The target is the catalytic domain of a dual specificity phosphatase from a viral metagenome.

Target sequence: MSEEVEALIAPYRTRSRGPVYDPIARVFDRILLGPGGHMTPRFMRIYSVTHIANCADETACPLWAKRHLGSRYICMGADDTEQTEILRDFYPKFEAFMDMALREPHCRNVYVHCHAGMNRSATLAIAYVHRRFGIPMMKLIEAVARQRPCILTNTAFQRQLLEFASHPKT

Starting minibinder sequence: GMTKEEIVDKLLRKGWKDAKELIEKIGAESNLDAADDLLEEAADELIDDLEEEGIDPFDEEVQERILDFLMDVYEEIKEAIEKARQ

Folding the sequences together gives this model.
Amino acid sequence: MSEEVEALIAPYRTRSRGPVYDPIARVFDRILLGPGGHMTPRFMRIYSVTHIANCADETACPLWAKRHLGSRYICMGADDTEQTEILRDFYPKFEAFMDMALREPHCRNVYVHCHAGMNRSATLAIAYVHRRFGIPMMKLIEAVARQRPCILTNTAFQRQLLEFASHPKT
Amino acid sequence: GMTKEEIVDKLLRKGWKDAKELIEKIGAESNLDAADDLLEEAADELIDDLEEEGIDPFDEEVQERILDFLMDVYEEIKEAIEKARQ
């Protein structure tokens, strides 16, 4: 099942310079994906970041950014392991935050990150854009991997994305 | 009394003065790891002062001005580190 995702993105991965140097990806209008280590005030200005969805633990995002953003910041607290049920356990909370953020008239970009910007954040952002905007899952995965080739090395998360796409949601 | 804009301007000037003083006291020993701590302290003090004056620090226009302030503080920290290496 995840073999299809791996076959799709493995050619892009050969061009990766790693999670620090691979570009910030635009997953969709107003939705950016990258690592946590880039967050300075200058980064937030250059990328027009108004909201942050931290898909890892609190240490992935600097405290000044959390203080600055208040309710425009959320932390998922997800682990990046093959046993993590990231969409089952975290997608509803992530979806609620993203829906709220994108409704705000002053929302420019939501920065979706984890520590490395490879697995947790990529999985949640891709699932959200697929579900809410109807982009076919494999096309979306490829479009993001083309920009940020280091993504989705966790094959359990690859499988969870395909399962998520096959489930109708009410 | 003062307008909201005049109060914000006053508090930003105070925040800037306080941040520069702190950077000068620890500038020779500052590094990028310490920059987040300084930015947190600067943000906390400014946000607390704004709230004391009844100004919502999460109002979008105010947030933009706070980010400008934090950007300036961050650049001053970088300048202080570079100066110490001379």

Every structure and every effect on binding here comes from computation, and none has been measured.

We begin with Leu32Gln. Against the target, this edit makes for a better binder, as predicted. Position 32 sits in the binder's second helix, and neither the leucine nor the glutamine keeps in steady touch with the target. Nearby, the binder's Asp36 now settles against the target's Pro62. A polar side chain may suit this spot better than a greasy one, but the contacts offer no direct explanation. We carry Gln32 forward in the running best.

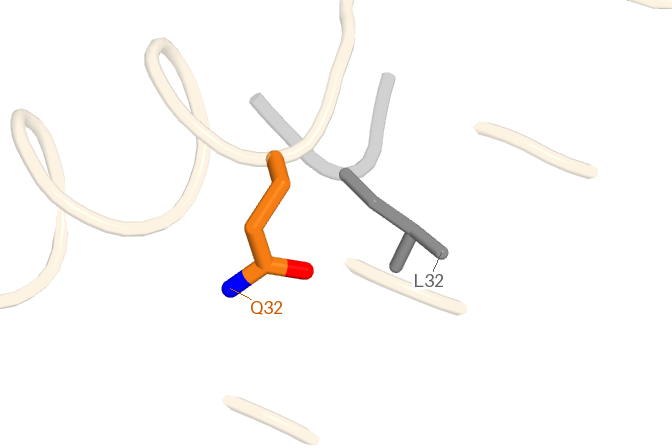
Leu32Gln, with the old side chain in gray and the new in orange; target residues, blue in these close-ups, are too distant to appear here. Only one of the repeated predictions is pictured each time, with dashes for its possible hydrogen bonds; the description keeps to bonds found in a majority of the models.

The next step is Glu51Asp, farther along the same helix. Think of it as a large downgrade to predicted binding. The glutamate only grazes the target's Arg67, and with aspartate the binder can no longer be placed reliably on the target. The charge is the same and the side chain is one carbon shorter, so reach may matter, though so faint a contact hardly accounts for so large a loss. Glu51 stays.

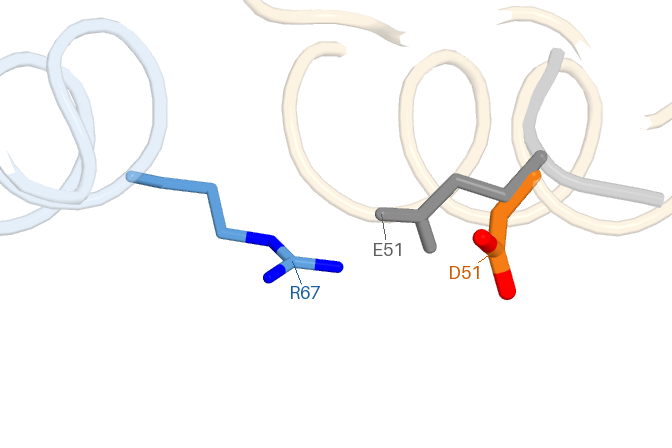
Glu51Asp, shown with the target's Arg67.

Given Asp44Trp, also in the second helix, the variant is expected to fall far short of the running best in binding the target. The aspartate lies against the target's Arg67 and forms a salt bridge with it. Tryptophan still touches that arginine but cannot pair with its charge. The binder's Asp48 also loses its bridge to Arg67, and its Asp36 leaves the target's Pro62. The spread of these losses suggests that the bulky ring disturbs its neighbors, beyond simply removing a charge. We keep the aspartate.

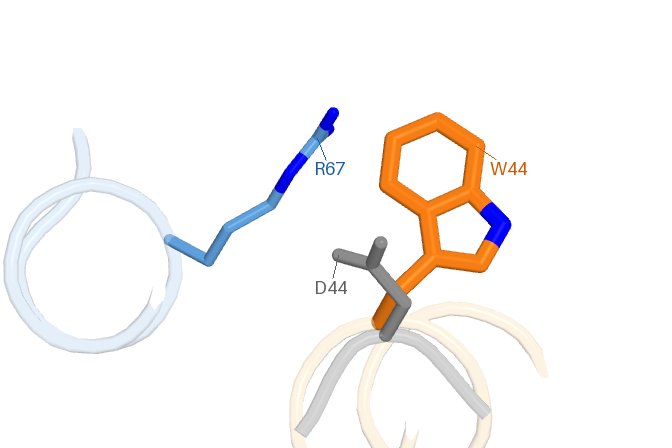
Asp44Trp beside the target's Arg67.

Now to the binder's third helix, and Glu60Lys. The prediction, in summary, is a major setback. Both side chains rest against the target's His106, so that contact does not explain the difference. Charge might: the target's Arg108 is nearby, and this edit turns a negative side chain into a positive one on an arginine-rich face. The running best is unchanged.

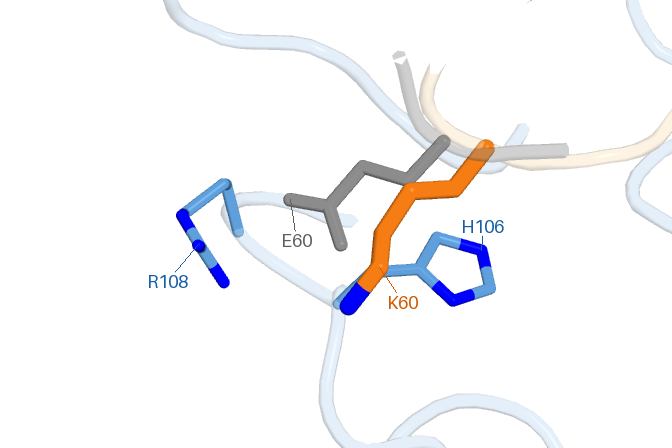
Glu60Lys with the target's His106 and Arg108.

Leu39Met/Ala43Leu/Glu64Gln/Tyr74Glu alters the second and third helices together. Against the target, the combination makes for a much worse binder in the model. The binder's Leu39 nestles against the target's Pro41 and Trp64, whereas methionine finds no lasting partner. Position 43 goes from brushing the target's Arg67 to lying against its Trp64 and His68. The neutral Gln64 gives up the glutamate's salt bridge to the target's Arg45, and Glu74 loses the tyrosine's hold on the target's Thr40 and Pro41. The new packing seemingly cannot repay these losses, but we cannot single out one edit, and none is kept.

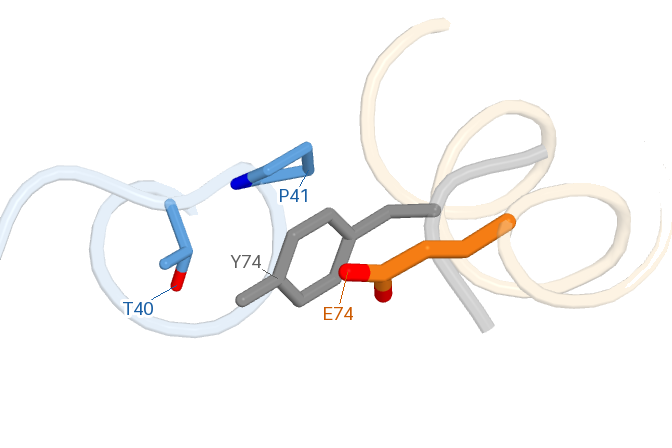
Tyr74Glu, one of this step's edits, with the target's Thr40 and Pro41.

Then comes Met71Leu, in the third helix. Think of this as an upgrade to computed binding. Leucine meets the same target residues as methionine: Pro41, Arg42 and Arg45. Elsewhere, the binder's Asp36 gains a hydrogen bond to the target's Trp64, while its Glu40 slips off that ring. With the partners at position 71 unchanged, one reasonable inference is that a compact, branched side chain fits here with less flexibility to give up. Leu71 joins Gln32 in the running best.

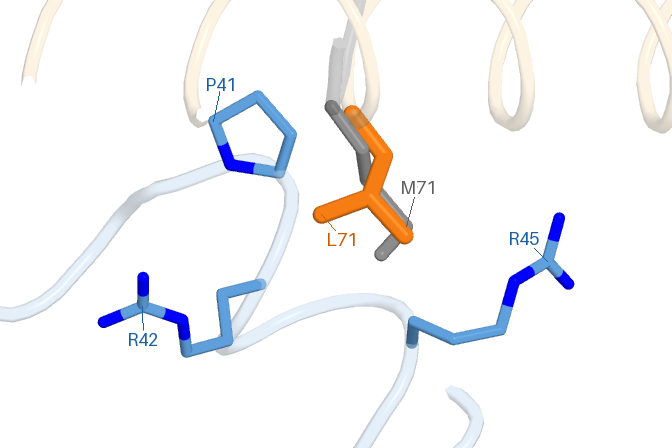
Met71Leu among the target's Pro41, Arg42 and Arg45.

Given Asp36Asn, back in the second helix, we expect the variant to roughly equal the running best in binding the target. Asparagine, like aspartate, sits against the target's Pro62 and Trp64 and hydrogen-bonds to the tryptophan. The side chains are nearly the same shape, and each has an oxygen that can accept a hydrogen bond, so the negative charge appears dispensable. With no clear gain, Asp36 remains.

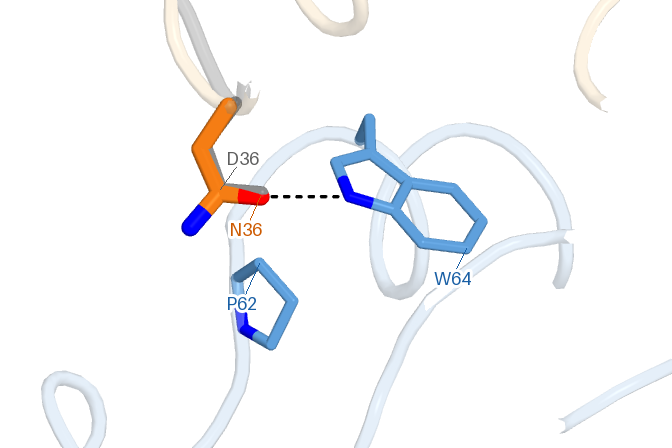
Asp36Asn next to the target's Pro62 and Trp64.

For Gln63Leu, in the third helix, the summary is a severe setback to predicted binding. The binder's glutamine lies along the target's His68 and hydrogen-bonds both to that residue's backbone and to the target's Arg72. Leucine has no polar group to offer and only skims His68. Other contacts go too: binder Asp36 loses its hydrogen bond to target Trp64, binder Glu51 loses the salt bridge it makes to target Arg67 in the running best, and binder Leu67 parts from target Met44. The glutamine's amide probably helps hold the whole interface in register, and we retain it.

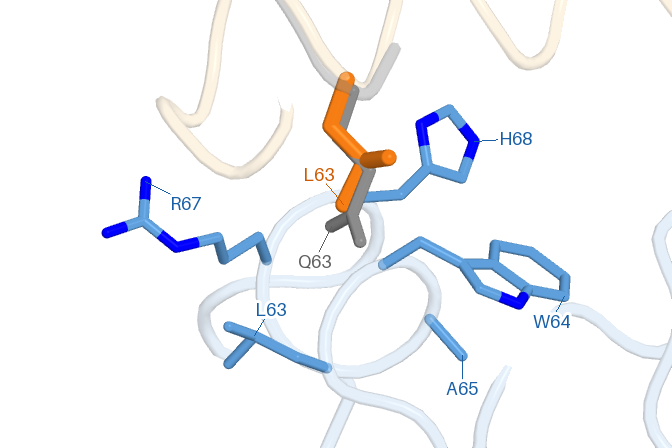
Gln63Leu, with the old binder laid onto the new pose, near the target's Leu63, Trp64, Ala65, Arg67 and His68.

We return to the second helix with Leu39Tyr. Against the target, this is predicted to make for a far worse binder. The leucine tucks against the target's Pro41 and Trp64, and with tyrosine no dependable bound arrangement emerges. A long, rigid ring tipped with a hydroxyl may not fit where leucine does. Methionine also lost these contacts, although among other edits, which hints that shape matters here as well as hydrophobicity. Leu39 stays.

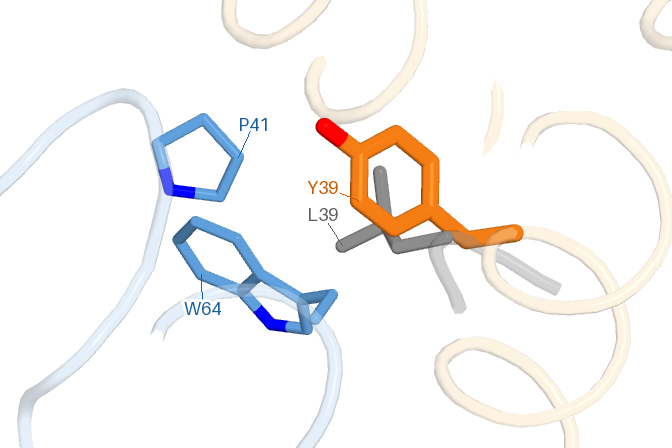
Leu39Tyr, with the variant laid onto the earlier design's pose, beside the target's Pro41 and Trp64.

Now consider Asp36Arg. Think of it as a steep downgrade to modelled binding. The binder shifts on the target, and position 36 abandons the target's Pro62 and Trp64. The arginine instead forms a salt bridge with the target's Glu95, while coming close to the like charge of its Arg131. The binder's Asp48 and Glu51 lose their bridges to target Arg67, and its Leu67 loses target Met44. Since neutral asparagine was tolerated, the likely trouble is arginine's length or positive charge. A new salt bridge can be poor compensation for a displaced interface, and the edit is dropped.

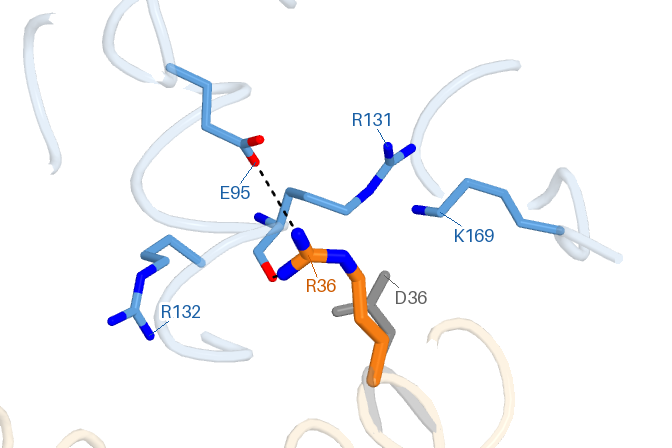
Asp36Arg, with the old binder laid onto the new pose, and the target's Glu95, Arg131, Arg132 and Lys169.

Given Ile66Tyr, in the third helix, the variant is expected to bind the target far less well than the running best. Isoleucine rests against the target's His68, but the tyrosine variant yields no trustworthy placement, so we cannot read off its contacts. Perhaps the larger ring crowds the histidine or the binder's own helices. We hold on to Ile66.

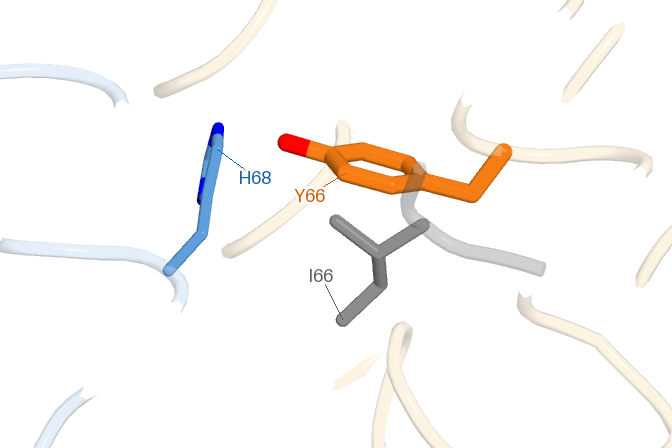
Ile66Tyr alongside the target's His68.

Farther down that helix is Tyr74Gln. In summary, it is a predicted setback. The tyrosine spreads across the target's Thr40, Pro41 and Arg42. Glutamine keeps the contact with Pro41 and adds a hydrogen bond to the backbone of Arg42, but covers less of the patch, and the binder's Asp36 loses its hydrogen bond to target Trp64. A broad ring seems to be worth more here than the added polar bond, so Tyr74 remains.

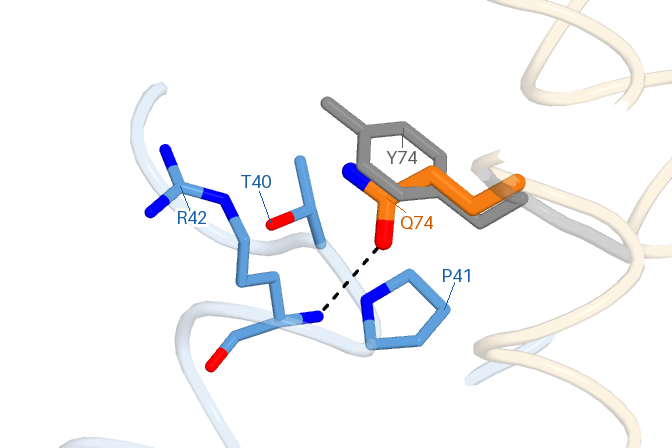
Tyr74Gln with the target's Thr40, Pro41 and Arg42.

Next is Leu71Ile. Against the target, it makes for an essentially unchanged binder in the prediction. Isoleucine touches the target's Pro41, Arg42 and Arg45, just as leucine does. Around it, binder Glu40 regains target Trp64, and binder Gln63 trades packing against target His68 for further hydrogen bonding to it. Meanwhile, binder Asp36 loses its hydrogen bond and binder Glu51 its salt bridge. These exchanges appear to balance, and either branched side chain seems to serve. The running best keeps Leu71.

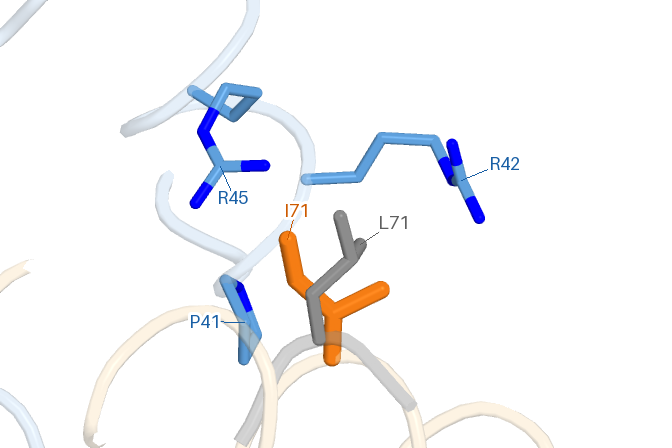
Leu71Ile among the target's Pro41, Arg42 and Arg45.

Asp36Asn/Glu40Asn/Asp44Ser/Lys78Glu again spans both helices. Think of the set as an upgrade to predicted binding. Asn36 preserves the aspartate's contacts. Asn40 keeps the glutamate's contact with the target's Leu63, and also lies against its Trp64 and hydrogen-bonds to that residue's backbone. Ser44 surrenders the salt bridge to the target's Arg67 and hardly reaches it, so that bridge is evidently not essential in this setting. At position 78, a lysine close to the like charge of the target's Arg42 becomes a glutamate that pairs with it. Asn36 was neutral alone, which points toward the other edits, but we cannot divide the credit among them. The whole set is carried forward.

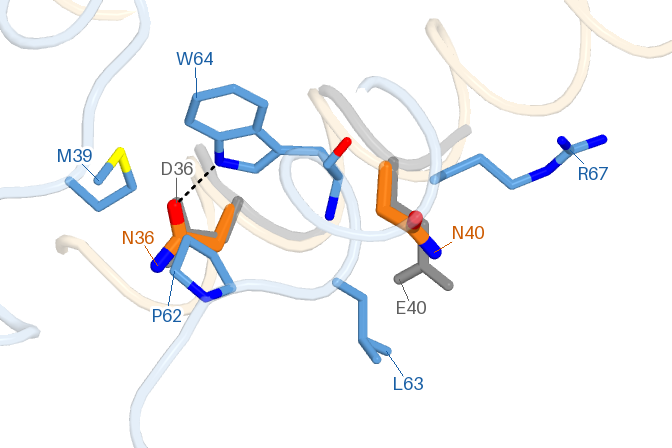
Asp36Asn and Glu40Asn with the target's Met39, Pro62, Leu63, Trp64 and Arg67.

Given Leu39Ile/Asn40Leu/Tyr74Phe/Glu78Asp, the variant is expected to fall far below the running best in binding the target. Its position on the target becomes too uncertain to assign contacts. Ile39 moves the branch point of the side chain that met the target's Pro41 and Trp64, and Leu40 cannot make asparagine's hydrogen bond to the target backbone. Phe74 lacks tyrosine's hydroxyl, and Asp78 has less reach toward the target's Arg42. Each change looks modest, and any or all could be responsible. None is adopted.

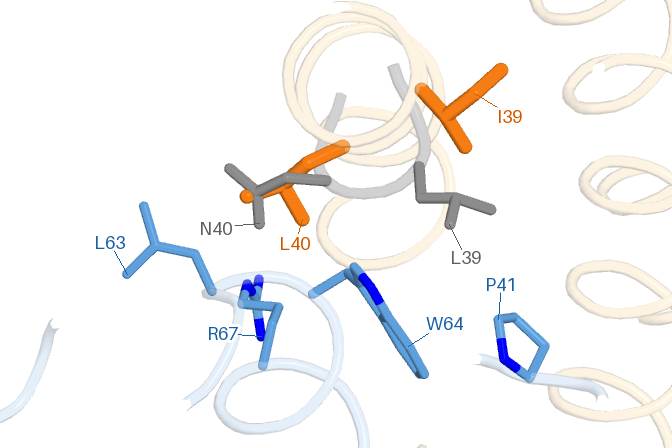
Asn40Leu and Leu39Ile, with the variant laid onto the earlier design's pose, near the target's Pro41, Leu63, Trp64 and Arg67.

The best design overall therefore carries Leu32Gln/Asp36Asn/Glu40Asn/Asp44Ser/Met71Leu/Lys78Glu. It is predicted to bind far better than the starting design, and its interface is modelled with confidence.

Final sequence: GMTKEEIVDKLLRKGWKDAKELIEKIGAESNQDAANDLLNEAASELIDDLEEEGIDPFDEEVQERILDFLLDVYEEIEEAIEKARQ

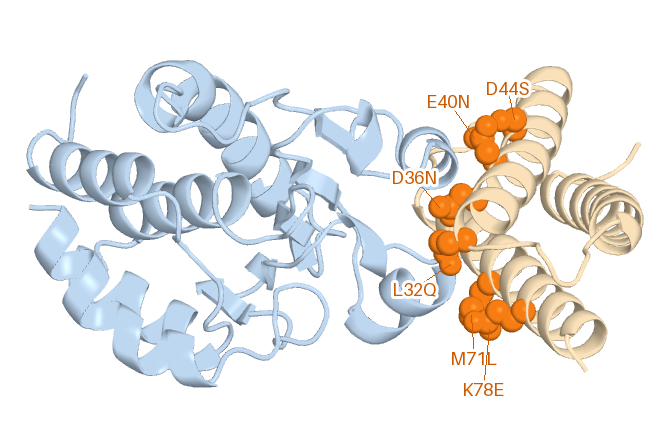
The whole final complex, with the target in pale blue, the binder in pale orange and the side chains that differ from the start as orange spheres.

So what does this target want? The predictions favor a closely fitted hydrophobic center over its Pro41, Trp64 and His68. The binder supplies that with Leu39, Ile66, Leu67 and Leu70, a branched side chain at 71 and tyrosine at 74. Its Ile47 lies against the target's Arg67 and its Phe58 against the target's Leu69 and Gly70, though neither was varied.

Around that center, the predictions favor well-placed hydrogen bonds: aspartate or asparagine at binder position 36 and asparagine at 40 for the target's Trp64, and glutamine at 63 for its His68 and Arg72. They also favor acids facing the target's arginines. The binder's Asp48 and Glu51 pair with Arg67, Glu64 and Asp68 with Arg45, Glu64 also with Arg108, and Glu75 and Glu78 with Arg42. Away from the contact surface, glutamine is preferred to leucine at binder position 32.

The predictions argue against large aromatic rings at binder positions 39, 44 and 66, and against long, positive side chains at 36 and 60. They also argue against shortening Glu51, stripping the amide from Gln63, or trading the ring of Tyr74 for a slimmer polar side chain.